Interviewer: The target is the putative pre-16S rRNA nuclease from Saprospirales: MKGRILGIDYGRKRIGMAATDPLQIIVSPLETVENDNFKAFLEDYITQEHVVKIVFGRPTHADGNLTHLWTDIQRAVKYISEKHPRIAIDYQDENFTSSDAMTIAIQGGMKKKKRRDKKNIDKISAVLILQRYLGHI

The starting minibinder is: EMSDEELLDYFVPGASREFRLAAARIYKRGKKKMREEGASEFEIEEMRKELKKAYEAIYKLEKAQ

Designer: All structures and binding changes here are computed predictions, not experimental observations.

Interviewer: What happens when the binder takes p.Ala54Ile, p.Lys63Leu and p.Gln65Lys together?

Designer: The combination is expected to hurt. Ala54, in helix 3, grazes the target's Ile26 to Pro29 stretch. Lys63 has no lasting partner, and terminal Gln65 only brushes target Lys112. The mutant cannot be placed reliably on the target. Isoleucine may crowd position 54, but no single mutation can be blamed.

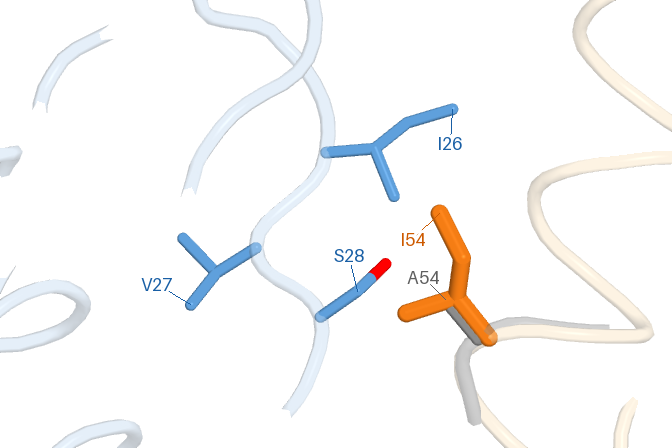
Binder p.Ala54Ile, overlaid on the earlier pose, with the old side chain gray, the new one orange, and target Ile26, Val27 and Ser28 blue. In every panel, a dashed line is a polar contact in that particular model; the text follows the consensus of the predictions, so the two can differ.

Interviewer: What about p.Tyr59Trp, also in helix 3?

Designer: It is expected to hurt badly. Tyr59 makes no consistent contact with the target, and the mutant's binding position is uncertain, so the contacts don't explain this loss.

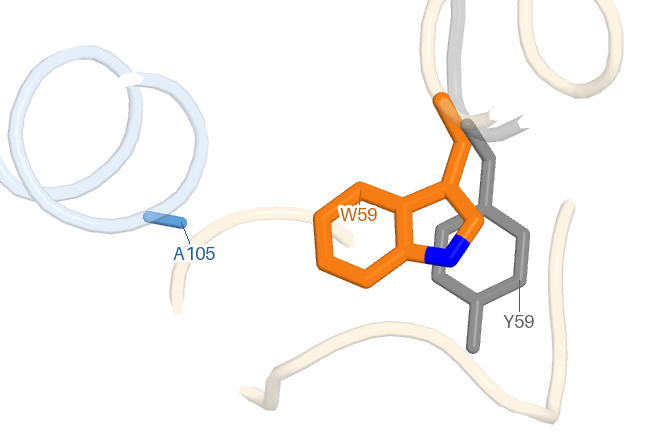
Binder p.Tyr59Trp, overlaid on the earlier pose, with target Ala105.

Interviewer: And p.Leu51Ile, earlier in that helix?

Designer: That is expected to hurt. Leu51 rests against target Ile26, and no dependable complex emerges with isoleucine. Both are hydrophobic and equal in size, so branching closer to the backbone may suit this contact or the helix less well.

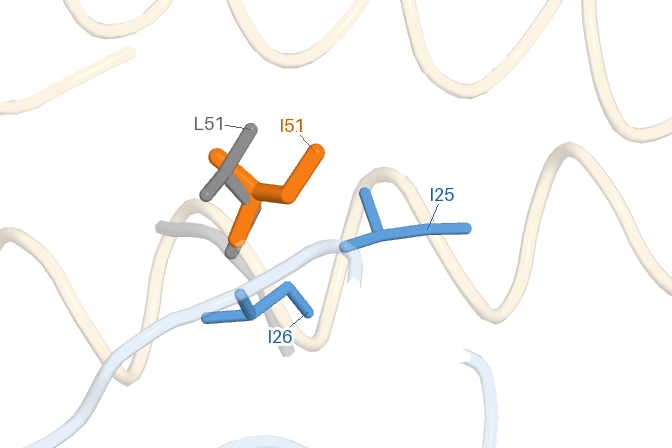
Binder p.Leu51Ile with target Ile25 and Ile26.

Interviewer: How does p.Ala39His fare, in the loop between helices 2 and 3?

Designer: It is expected to help greatly, and this mutant becomes the best design so far. Alanine has no stable contact, whereas histidine lies against target Leu23. Its ring probably covers hydrophobic surface that a methyl group cannot reach.

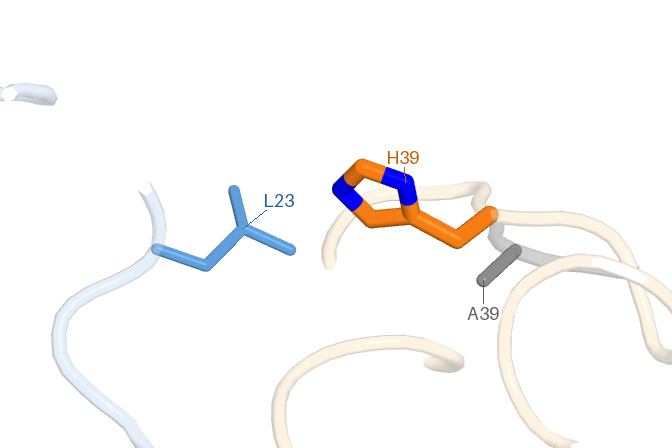
Binder p.Ala39His with target Leu23.

Interviewer: With His39 carried forward, what does p.Ala54Met do?

Designer: This is expected to hurt severely. Ala54 now sits against target Ser28, in a strand, and methionine leaves the bound arrangement unresolved. Helix 3 likely passes too close to that strand to admit a long side chain.

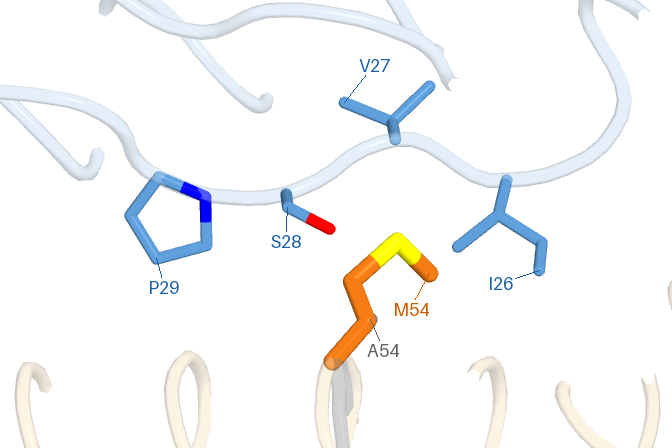
Binder p.Ala54Met, overlaid on the earlier pose, with target Ile26, Val27, Ser28 and Pro29.

Interviewer: What of p.Phe19Tyr and p.Ala24Leu in helix 2, together with p.His39Phe?

Designer: Together they are expected to hurt a great deal. Beforehand, Phe19 meets target Met102, His39 meets target Leu23, and Ala24 has no regular partner. The mutations add a hydroxyl at a hydrophobic contact, enlarge position 24 and remove the loop ring's polarity. With no trustworthy complex, their effects cannot be separated.

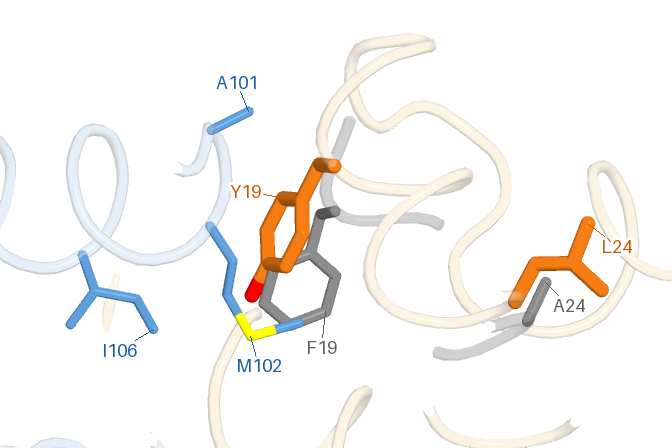
Binder p.Phe19Tyr and p.Ala24Leu with target Ala101, Met102 and Ile106.

Interviewer: And p.Leu61Ala, near the end of helix 3?

Designer: It is expected to hurt heavily. Leucine nestles among target Pro29, Asn120, Lys123 and Ile124, bridging a strand and a helix. Alanine keeps only Ile124. Binder Ile58 also picks up Ile124, but apparently cannot make up for the lost hydrophobic bulk.

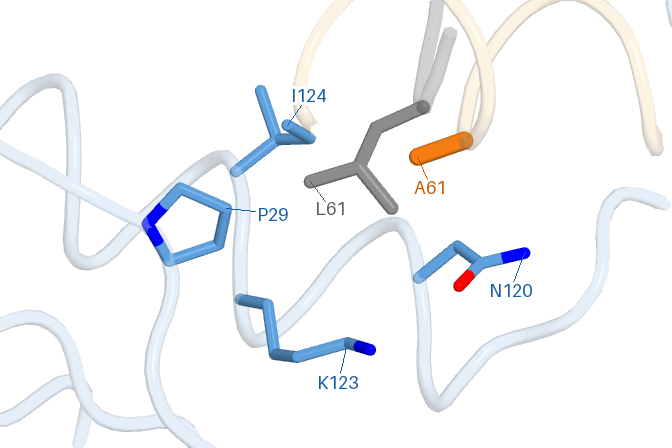
Binder p.Leu61Ala with target Pro29, Asn120, Lys123 and Ile124.

Interviewer: How about p.Phe19Tyr with p.Glu50Ala and p.Glu62Lys, those two in helix 3?

Designer: That set is expected to hurt sharply. In the best design so far, Phe19 contacts target Met102, Glu50 skims target Ile26, and Glu62 leans on target Ile106. The mutant's contacts are uncertain. Tyr19 appears in both this and the previous combination, which makes it a suspect without isolating it.

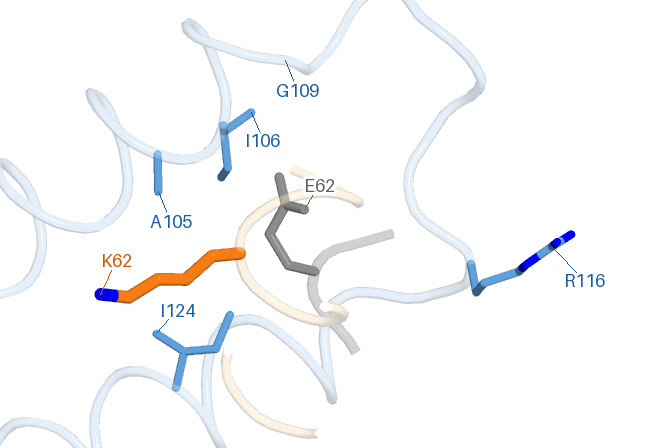
Binder p.Glu62Lys with target Ala105, Ile106, Gly109, Arg116 and Ile124.

Interviewer: What does p.Glu18Asp do in helix 2?

Designer: It is expected to make little difference, so Glu18 stays. Glutamate rests on target Ala101, while the shorter aspartate keeps the charge but hardly reaches it. That contact seems to contribute little.

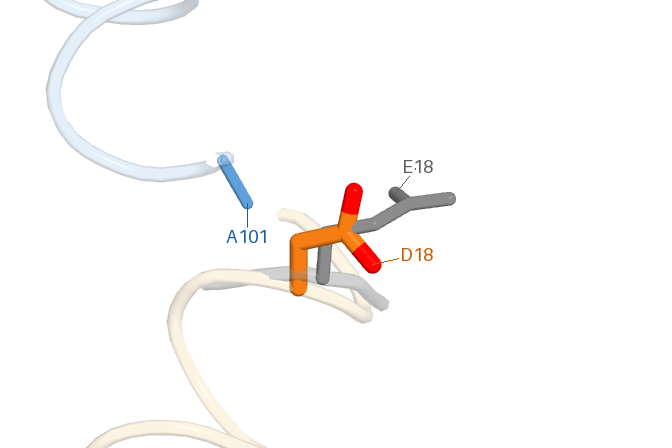
Binder p.Glu18Asp with target Ala101.

Interviewer: And p.Met47Asp, early in helix 3?

Designer: This one is expected to hurt badly. Met47 covers target Ile25 and Ile26 on a hydrophobic loop, and the mutant finds no convincing placement. Aspartate would probably lose that packing and force a charge to shed water against nonpolar side chains.

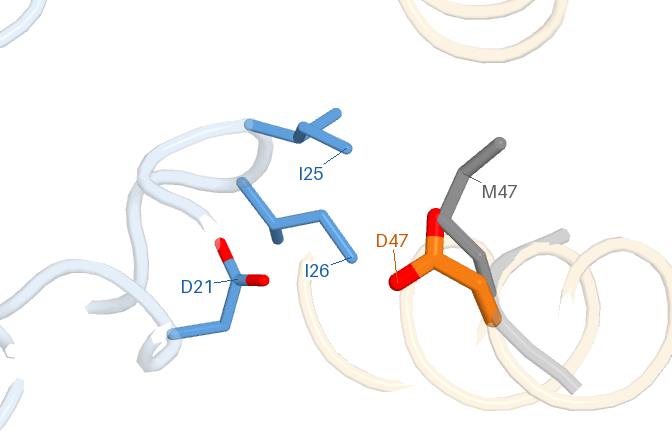
Binder p.Met47Asp, overlaid on the earlier pose, with target Asp21, Ile25 and Ile26.

Interviewer: What about p.Glu62Lys by itself?

Designer: Binding is expected to stay about level, and the mutation is not kept. Lysine retains target Ile106, adds Ala105 and Gly108, and hydrogen-bonds to the Ala105 backbone. Binder Gln65 also gains target Met110. Extra contacts thus need not improve a design. The earlier loss with Lys62 probably comes from its companion mutations or their combination.

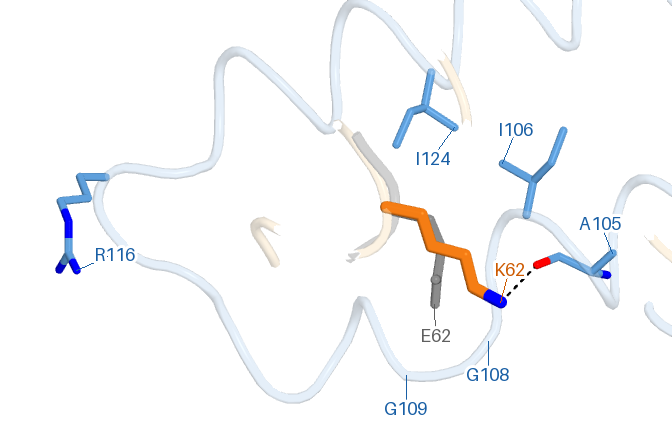
Binder p.Glu62Lys with target Ala105, Ile106, Gly108, Gly109, Arg116 and Ile124.

Interviewer: How does p.Tyr55Met do, midway along helix 3?

Designer: It is expected to help, and Met55 joins His39 in the best design so far. Both tyrosine and methionine lie against target Met102, so the contacts alone don't explain the gain. A flexible nonpolar chain may fit there more easily than a rigid ring with a hydroxyl.

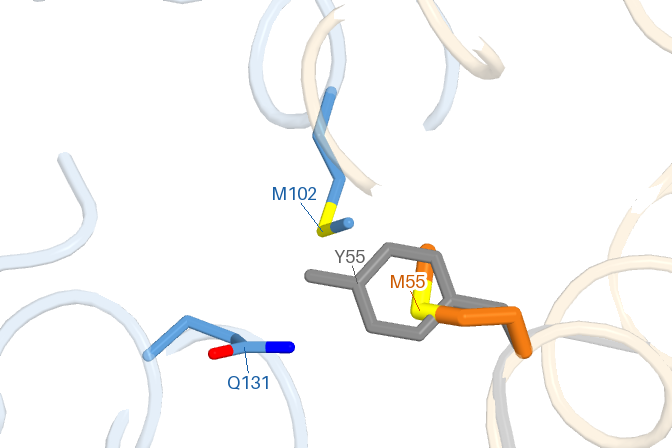
Binder p.Tyr55Met with target Met102 and Gln131.

Interviewer: And p.Gln65Trp, at the binder's tip?

Designer: No real change is expected, and Gln65 remains. Glutamine brushes target Asp117, while tryptophan settles against target Arg116. Aromatic rings can pair well with arginine, but a contact between a chain end and a loop may be too mobile to matter.

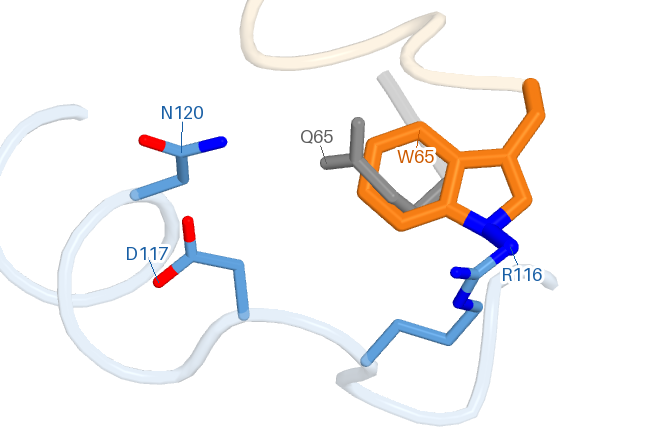
Binder p.Gln65Trp with target Arg116, Asp117 and Asn120.

Interviewer: What happens with p.Leu51Phe?

Designer: It is expected to hurt greatly. Leucine contacts target Ile26, and with phenylalanine the docking becomes unreliable. Since isoleucine also does worse, this position seems to need leucine's shape as well as its hydrophobicity.

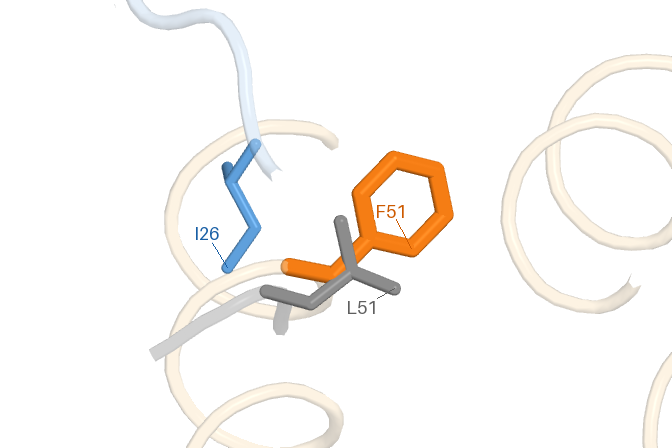
Binder p.Leu51Phe with target Ile26.

Interviewer: And p.Arg25Ile, in helix 2?

Designer: That is expected to hurt a lot. Neither residue holds a contact with the target, so the interface offers no direct explanation. Isoleucine might disturb the binder's own helix, or the lost charge might matter.

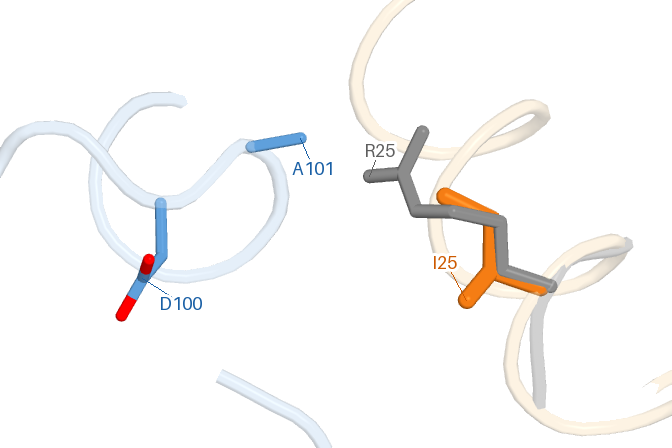
Binder p.Arg25Ile with target Asp100 and Ala101.

Interviewer: What about p.Ala54Gly?

Designer: Glycine is expected to hurt severely. Alanine lightly touches target Ile26, Val27 and Ser28, and the mutant has no well-defined bound position. Glycine removes the methyl group and tends to loosen helices. Given the methionine result, alanine seems small enough to fit while still supporting the helix.

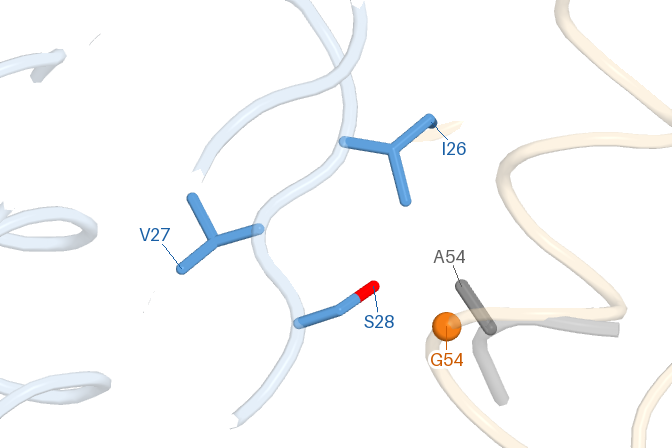
Binder p.Ala54Gly with target Ile26, Val27 and Ser28.

Interviewer: How does p.Glu18Asp fare now that Met55 is present?

Designer: Again it is expected to be about neutral, and it is not adopted. This time the contact with target Ala101 disappears, strengthening the inference that it is dispensable.

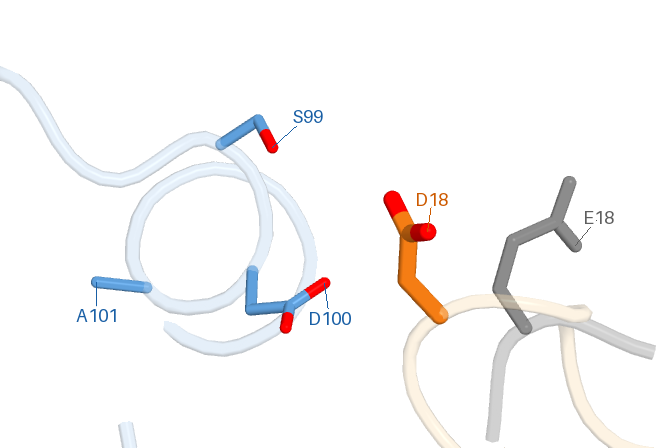
Binder p.Glu18Asp with target Ser99, Asp100 and Ala101.

Interviewer: And p.Ala22Leu in helix 2, with p.Ala57Glu and p.Glu62Ile in helix 3?

Designer: The trio is expected to help, and all are kept. Ala22 touches target Met102, whereas Leu22 reaches target Ala101, His136 and Ile137. Glu57 rests on target Pro29 as alanine does. Ile62 retains target Ile106 and adds Ala105, while binder Met55 loses target Met102. Broader hydrophobic coverage plausibly explains the gain, but no one mutation can take the credit.

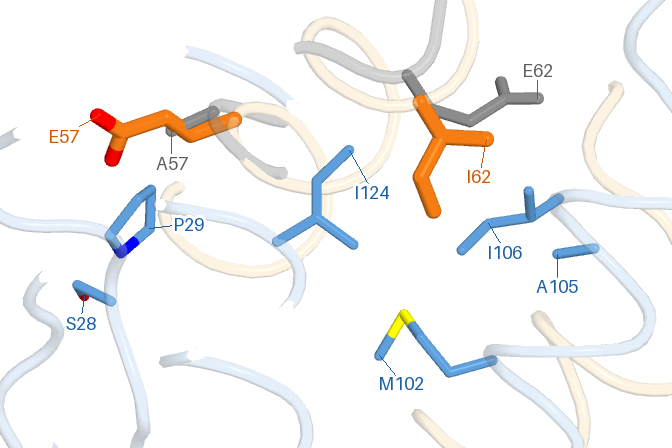
Binder p.Glu62Ile and p.Ala57Glu with target Ser28, Pro29, Met102, Ala105, Ile106 and Ile124.

Interviewer: Which design is best overall?

Designer: The one carrying p.Ala22Leu, p.Ala39His, p.Tyr55Met, p.Ala57Glu and p.Glu62Ile. It has a confidently modelled interface and is predicted to bind far better than the start. Its sequence is: EMSDEELLDYFVPGASREFRLLAARIYKRGKKKMREEGHSEFEIEEMRKELKKAMEEIYKLIKAQ

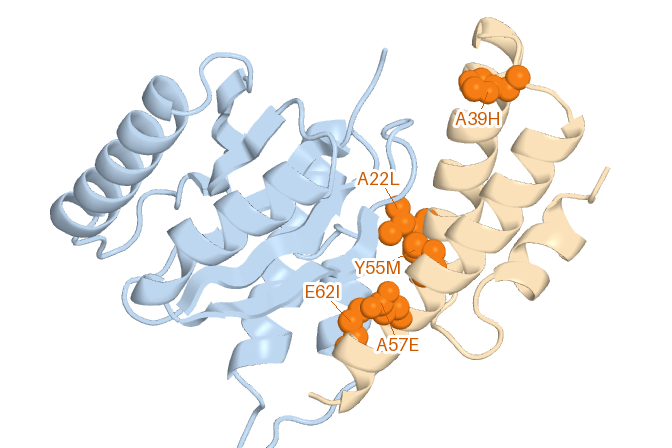
The whole final complex, with the target pale blue, the binder pale orange, and side chains that differ from the start as orange spheres.

Interviewer: What does this target want from a binder?

Designer: The predictions favor closely fitted, mostly hydrophobic packing. Binder Met34, His39, Met47 and Leu51 cover the target loop bearing Leu23, Ile25 and Ile26. Binder Ile58 meets target Pro29, Met102 and Val127, while Leu61 supplies bulk between target Pro29 and Ile124. Position 54 favors alanine, and position 55 methionine over tyrosine. Leu22 and Ile62 extend the nonpolar surface, though their support comes only as a set with Glu57.

Polar contacts complete the modelled site: binder Arg29 hydrogen-bonds to the backbone of target Leu134 and Gly135, and binder Glu37 forms a salt bridge with target Lys2. No mutant tests either.

The predictions argue against aspartate at binder position 47, reshaping Leu51, enlarging or shrinking Ala54, and trimming Leu61. They also favor keeping Arg25 and Tyr59, since a residue without a target contact is not necessarily free to change.